The target is an HTH deoR-type domain-containing protein from Eubacteriales.

Target sequence: MKGKQLTDRRNRILEMLAEQDELPVSYLISTLKVSDETIRKDLIEMERQGMIQRMHGRVQLIRKNDNQDEAIWQRASQNQEAKERIAAEVMRHIPDGDFSVGLDVGNTTWHVAKLLVKKLNITVVTNSLDIAQLYAQEKNSAIQFTGGALRIIDNGFYGYWTRENLKGVNMSVSVLGTSGIMECDGIGAVSFDDRDVKKLYAKNSRLVIAAFDSSKCTRGTMVDGVPWSDIDLVITDDGMPEEDRRRIEQQTKLIIV

Starting minibinder sequence: MSLFRLIRWTLFQIGKDDYILKLVFRNARGDDLIVFARQRRDRDGNDNNYAARPIFRPRRRRS

The predicted pose of the binder on its target:
Amino acid sequence: MKGKQLTDRRNRILEMLAEQDELPVSYLISTLKVSDETIRKDLIEMERQGMIQRMHGRVQLIRKNDNQDEAIWQRASQNQEAKERIAAEVMRHIPDGDFSVGLDVGNTTWHVAKLLVKKLNITVVTNSLDIAQLYAQEKNSAIQFTGGALRIIDNGFYGYWTRENLKGVNMSVSVLGTSGIMECDGIGAVSFDDRDVKKLYAKNSRLVIAAFDSSKCTRGTMVDGVPWSDIDLVITDDGMPEEDRRRIEQQTKLIIV
Amino acid sequence: MSLFRLIRWTLFQIGKDDYILKLVFRNARGDDLIVFARQRRDRDGNDNNYAARPIFRPRRRRS
């Protein structure tokens, strides 16, 4: 049975076990308010499927990896070659040394994180769960995470706590992504919360880089985010239309990779 | 309020291509932020990620 076919109750059992490592069966019965027979049926089937291990009135998830294990998943991305070239160019503008780099939510900034995670003496500040997962997978703890309210569609954290935790954080460089620039005097944002986080990265950084693949040139967003005049360097691939190159170059530095 | 650093993570396999990642973050006050991410690989090999609501745990008293 695949995980997509688990009942709501079995999903809750999995989440409880993931939170607390190991639980008494009696705790599951009392918390979920179901009969011993019902829980026993669930646990027998889950154990048969290799999801859990049962022992003398206790149950736990079968562990695959721990803090010292390698990551076992990766994200697929469109235009991966272009994003890799963009990320490599971003790295040329991040000097060696002890400082912090802000990384916005996004697949292009995730590719930058892939290169940064191998560097010593750089601490990443981010609101991206995907970047935090990458650092965990690479066993690198040089990451500072904002927390806040999770937005599932982009795995980003936003809201009051995210903004409060970014206030007063000084960064040498921030790398901002975007979902679109069409008809925007800058990089666009998908929500006011997204815009506010991007603006905080920009305000609190000595160097602000916008990095996005050229497919974003034909996509609009809900709100304007950060104007070109607040961005020191734009890095994108050679698919950017000439009209967009001209309007951006009038206001900031543009590098085509 | 302060930034959280990653202090621990654990990966649980809950199906053939179905995993739960537990991330534990701690801030300077000693409060923990725990995030669960569920990752599934669909039939076409694409990854599908679902995150559970984060759990905030204030620092624990020493017994």

All structures and binding changes described here are computational predictions, not experimental observations.

Q: The starting binder is the first parent, the design a mutant has to beat. Its W9, on strand 1, lies against target D66, N67, D69 and A136, with hydrogen bonds to N67 and the A136 backbone. Does W to A at position 9 weaken or strengthen predicted binding?

A: It weakens it. The mutant cannot be placed reliably on the target. Alanine probably leaves bare the surface that the broad indole ring covers.

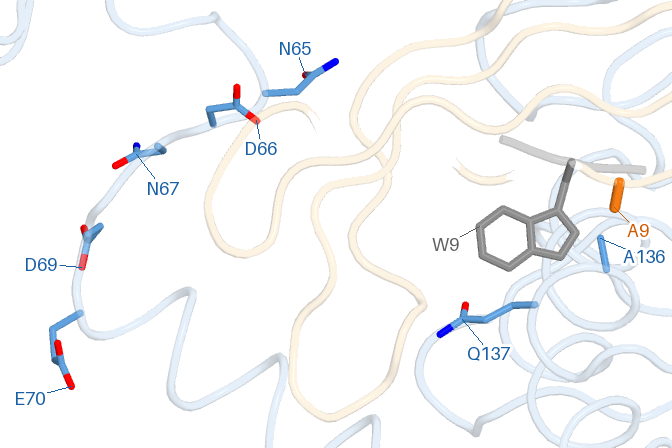
W to A at position 9, with the old side chain gray, the new one orange and target residues, including D66, N67, D69 and A136, blue. Each close-up shows one of several predicted models, with close polar atoms joined by dashes; the text goes by what most predictions agree on, which may be fewer bonds.

Q: Is W to V at position 9, replacing the same ring between target N67 and A136, an improvement over the parent?

A: No, it is a predicted step backward, again with an uncertain placement. Valine is greasier than alanine, but likely lacks the reach, and its side chain cannot donate a hydrogen bond.

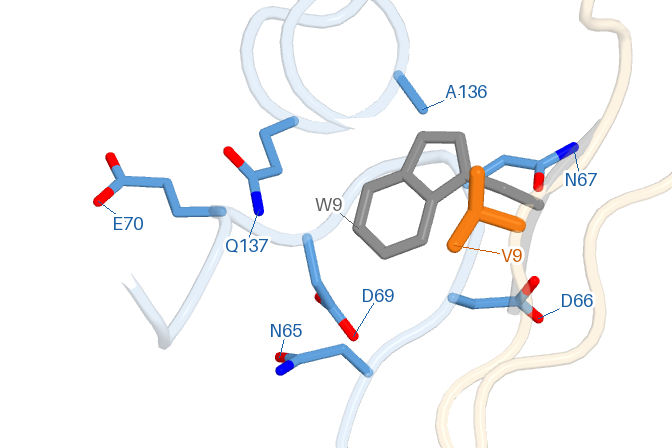
W to V at position 9, overlaid on the parent near target D66, N67, D69 and A136.

Q: Binder Q39, on strand 3, rests against target W73. Is Q to E at position 39 favourable or unfavourable for binding?

A: Unfavourable, by prediction, and no dependable complex emerges. The two side chains have almost the same shape, so the likely cost is a negative charge beside an aromatic ring.

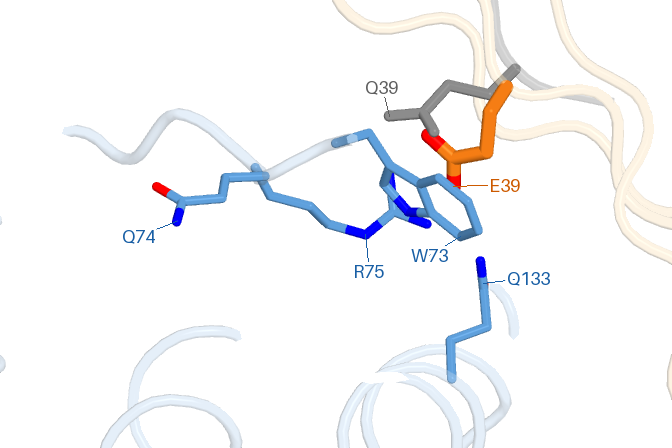
Q to E at position 39, overlaid on the parent near target W73 and Q133.

Q: Binder L11, on strand 1, touches target N65 and I72 and forms a backbone hydrogen bond with N65. Does L to T at position 11 weaken or strengthen binding?

A: Predicted binding weakens, and the new contacts are unresolved. Threonine could still make the backbone bond, but its short, polar side chain may cover I72 poorly.

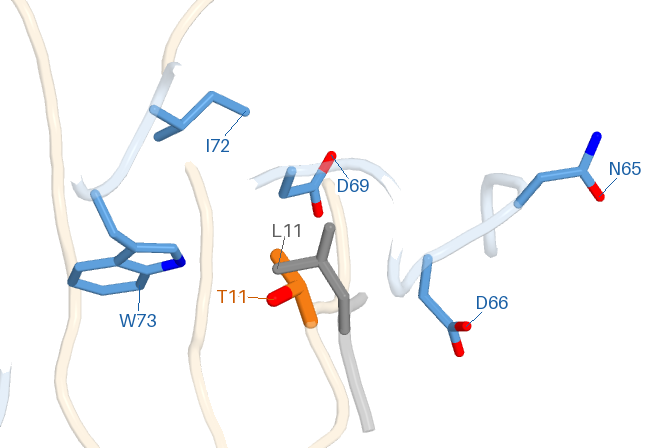
L to T at position 11, near target N65 and I72.

Q: Binder L6, also on strand 1, sits against target A136. Does L to M at position 6 improve on the parent?

A: No, it is computed to be worse, with no clear binding arrangement. Both residues are hydrophobic, which suggests that branched leucine fits here better than a longer, more flexible chain.

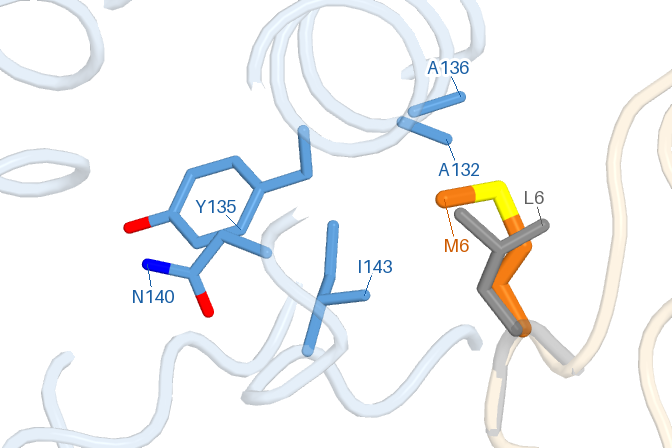
L to M at position 6, overlaid on the parent near target A136 and I143.

Q: Binder L3, in the N-terminal loop, nestles among target V125, Q144, T146, N165 and V169. Is L to Q at position 3 favourable or unfavourable?

A: The prediction is unfavourable, and the mutant's position is in doubt. An amide probably gives up water without adequate compensation in a pocket partly lined by valines.

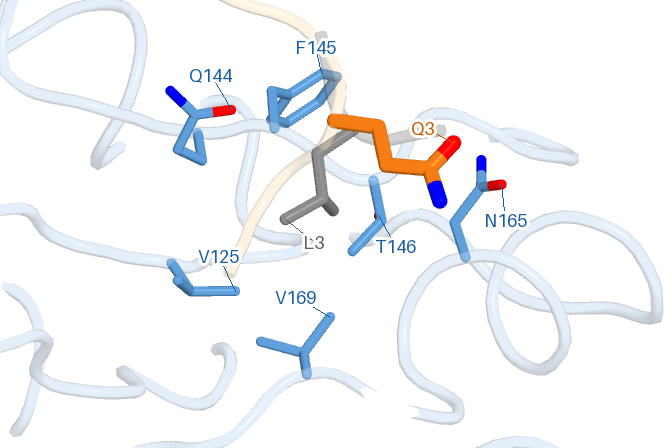
L to Q at position 3, overlaid on the parent near target V125, T146 and V169.

Q: Binder M1, at the tip of that loop, only grazes target N165. Does M to H at position 1 weaken or strengthen binding?

A: It is expected to weaken it. No trustworthy complex results, and so faint an original contact does not explain the loss.

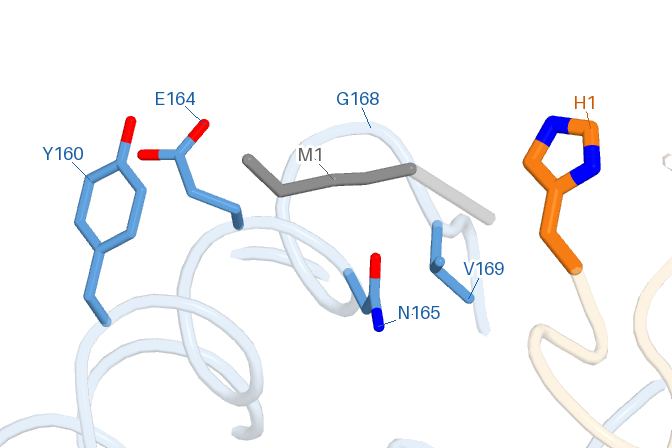
M to H at position 1, overlaid on the parent near target N165 and G168.

Q: Binder F36, on strand 3, leans on A18 and E19 in a target helix. Is F to Y at position 36 an improvement?

A: No, predicted binding falls, and the mutant has no well-defined placement. Tyrosine adds only a hydroxyl, so extra length or polarity may be hard to accommodate against this helix.

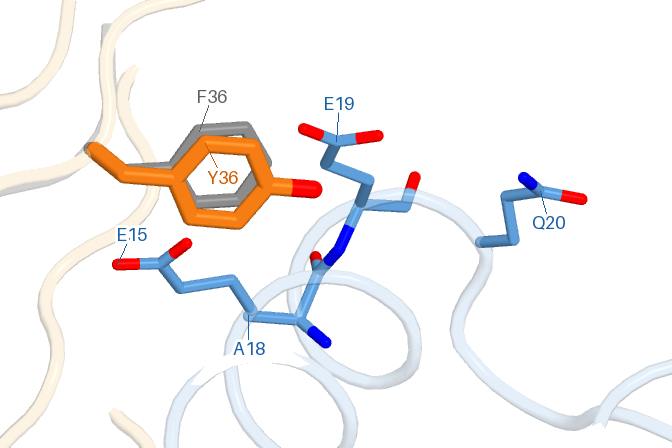
F to Y at position 36, overlaid on the parent near target A18 and E19.

Q: Binder I55, on strand 4, contacts target E19. Is I to R at position 55 favourable or unfavourable?

A: Unfavourable, as modelled. Arginine could in principle pair with glutamate, but no reliable structure supports that here. Isoleucine may be better suited to lying along the nonpolar stem of E19.

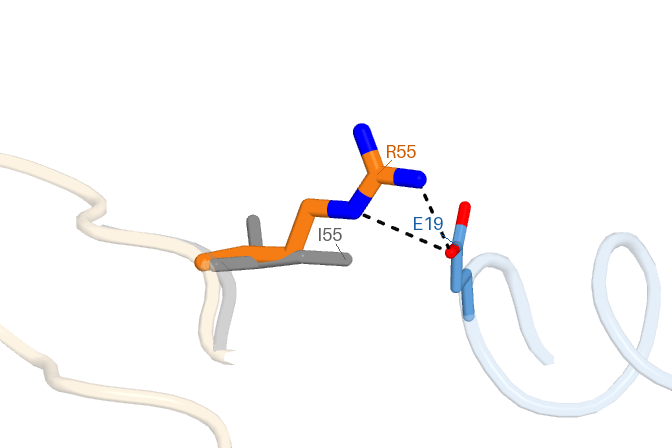
I to R at position 55, beside target E19.

Q: Binder D47, on strand 4, just brushes target Q74. Does D to L at position 47 weaken or strengthen binding?

A: It greatly strengthens predicted binding, and this mutant becomes the parent. L47 settles against target W73, whose ring likely suits a hydrocarbon much better than a carboxylate. Elsewhere, binder Q13 gains a backbone hydrogen bond with target I62, binder N46 meets target Q74, and binder N49 bonds to target Q133. Some contacts lapse, including the salt bridge from binder K22 to target D21.

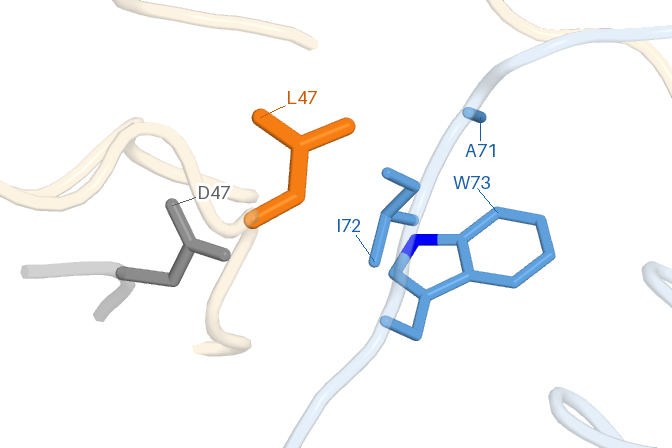
D to L at position 47, with the earlier binder overlaid, near target A71, I72 and W73.

Q: Binder L3 occupies the pocket by target V125 and V169, while binder L33, on strand 3, touches target F145. Is L to Y at position 3, together with L to V at position 33, an improvement?

A: No, it is a large predicted step backward, with no dependable fit. Tyrosine may crowd the pocket and valine may fall short of F145, but their effects cannot be separated.

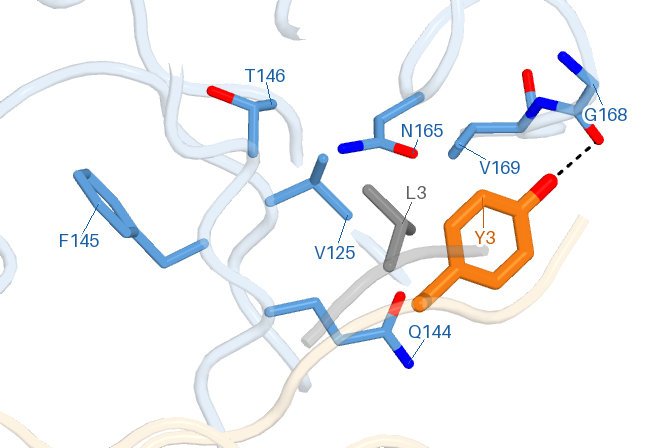
L to Y at position 3, near target V125, T146 and V169.

Q: In the current parent, binder Q39 both touches and hydrogen-bonds to target W73. Is Q to L at position 39 favourable or unfavourable?

A: Neither; it looks neutral in the prediction, so the parent keeps Q39. Leucine stays against W73 without the hydrogen bond. Taken with the glutamate mutant, this suggests that avoiding negative charge matters more here than keeping that bond.

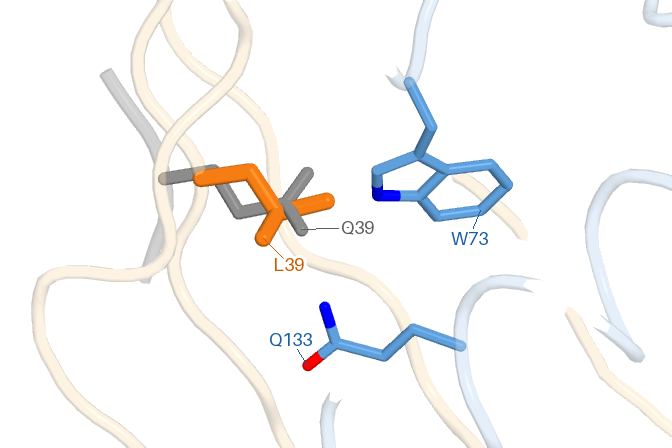
Q to L at position 39, near target W73 and Q133.

Q: On strand 4, binder L47 lies against target W73, and binder Y50 scarcely reaches target I152. Do L to G at position 47 and Y to I at position 50 together weaken or strengthen binding?

A: They sharply weaken predicted binding and leave the complex uncertain. Glycine removes the side chain that meets W73 and may loosen the strand, although the substitution at position 50 could also contribute.

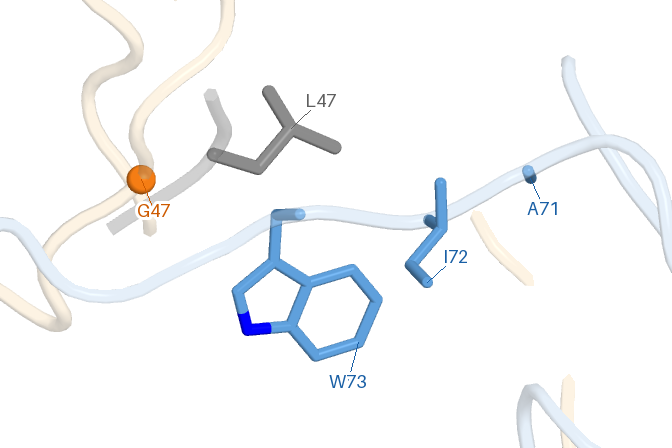
L to G at position 47, near target A71, I72 and W73.

Q: Binder T10, on strand 1, hydrogen-bonds to target D66, and binder L21, on strand 2, contacts target W73 and Q133. Is T to D at position 10, with L to F at position 21, an improvement?

A: Yes, a predicted improvement, and both substitutions pass into the parent. The binder shifts, with F21 against target Q133 and Q137 and D10 lacking a consistent partner. Binder L23 now meets target Q133, and binder N49 bonds to target D130 and N155, while contacts such as the backbone bond to target I62 disappear. The flat ring may cover the glutamine-bearing helix better, but neither substitution can be credited alone.

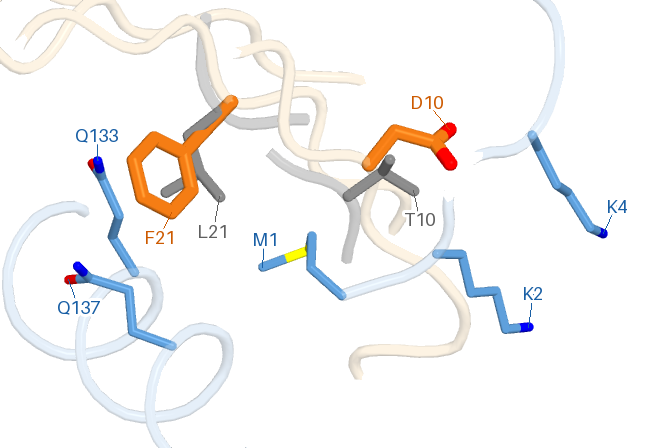
T to D at position 10 and L to F at position 21, with the earlier binder overlaid, near target K2, K4, Q133 and Q137.

Q: In this parent, binder F36 on strand 3 has no persistent contact with the target. Is F to L at position 36 favourable or unfavourable?

A: Favourable, as computed, and the mutant becomes the parent. L36 rests on target A18 and E19, suggesting that a compact aliphatic group fits this helix better than either aromatic ring tried. Binder R8 gains a salt bridge to target D21, and binder F12 and F21 reach target A18 and A136 respectively. Binder M1, S2 and L23 give up contacts.

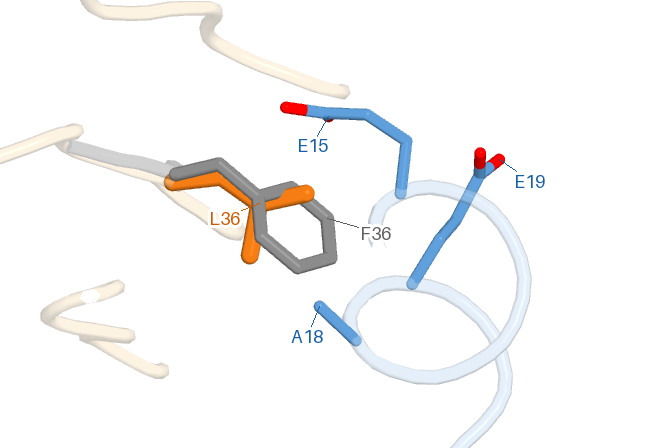
F to L at position 36, with the earlier binder overlaid, near target E15, A18 and E19.

Q: Binder W9 now touches target N65, A136 and Q137, with hydrogen bonds to N65 and A136, while binder F21 covers target Q133, A136 and Q137. Do W to A at position 9 and F to L at position 21 weaken or strengthen binding?

A: They weaken predicted binding, so the parent stands. A9 only skims A136, L21 keeps just Q133, and binder L47 parts from target W73. Thinner coverage of the helix around A136 is the likely cause, consistent with the earlier position 9 mutants, though each substitution's share is unknown.

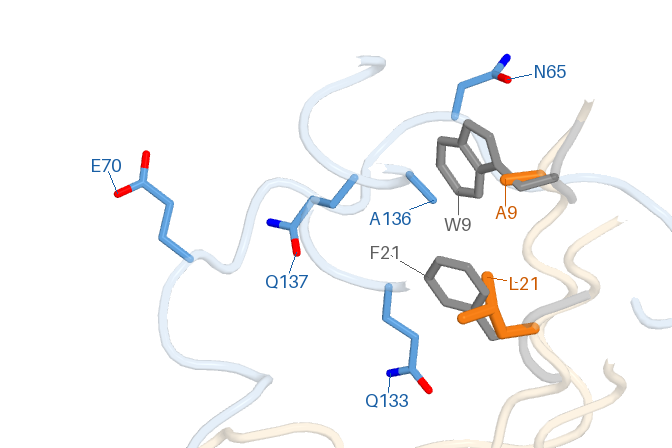
W to A at position 9 and F to L at position 21, near target N65, Q133, A136 and Q137.

The best design overall carries T to D at position 10, L to F at position 21, F to L at position 36 and D to L at position 47. It is predicted to bind far better than the start, with a confidently modelled interface.

Final sequence: MSLFRLIRWDLFQIGKDDYIFKLVFRNARGDDLIVLARQRRDRDGNLNNYAARPIFRPRRRRS

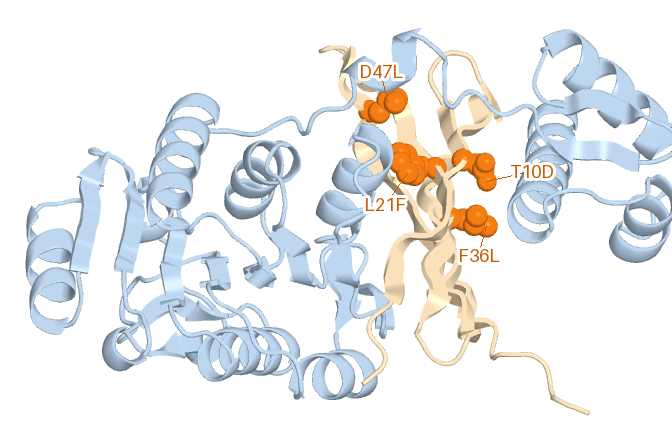
The whole final complex, with the target pale blue, the binder pale orange and the side chains that differ from the start as orange spheres.

The predictions favour hydrophobic side chains sized to each patch of this target. Leucine suits binder position 47 against target W73, position 36 against target A18 and E19, position 3 in the pocket by target V125 and V169, and positions 6 and 11 on strand 1. Broad rings suit the target helix from Q133 to Q137, with firmer evidence for binder W9 than for F21.

Polar contacts accompany this packing, though none is tested in isolation: binder R8 and K22 pair with target D21, binder R38, R53 and R57 with target E15 or E19, and, in the final complex, binder D10 with target R63.

The predictions argue against shrinking binder W9, putting negative charge beside target W73, adding polarity at binder positions 3, 11 or 36, and trading the hydrophobic contact at position 55 for arginine merely because a glutamate lies nearby.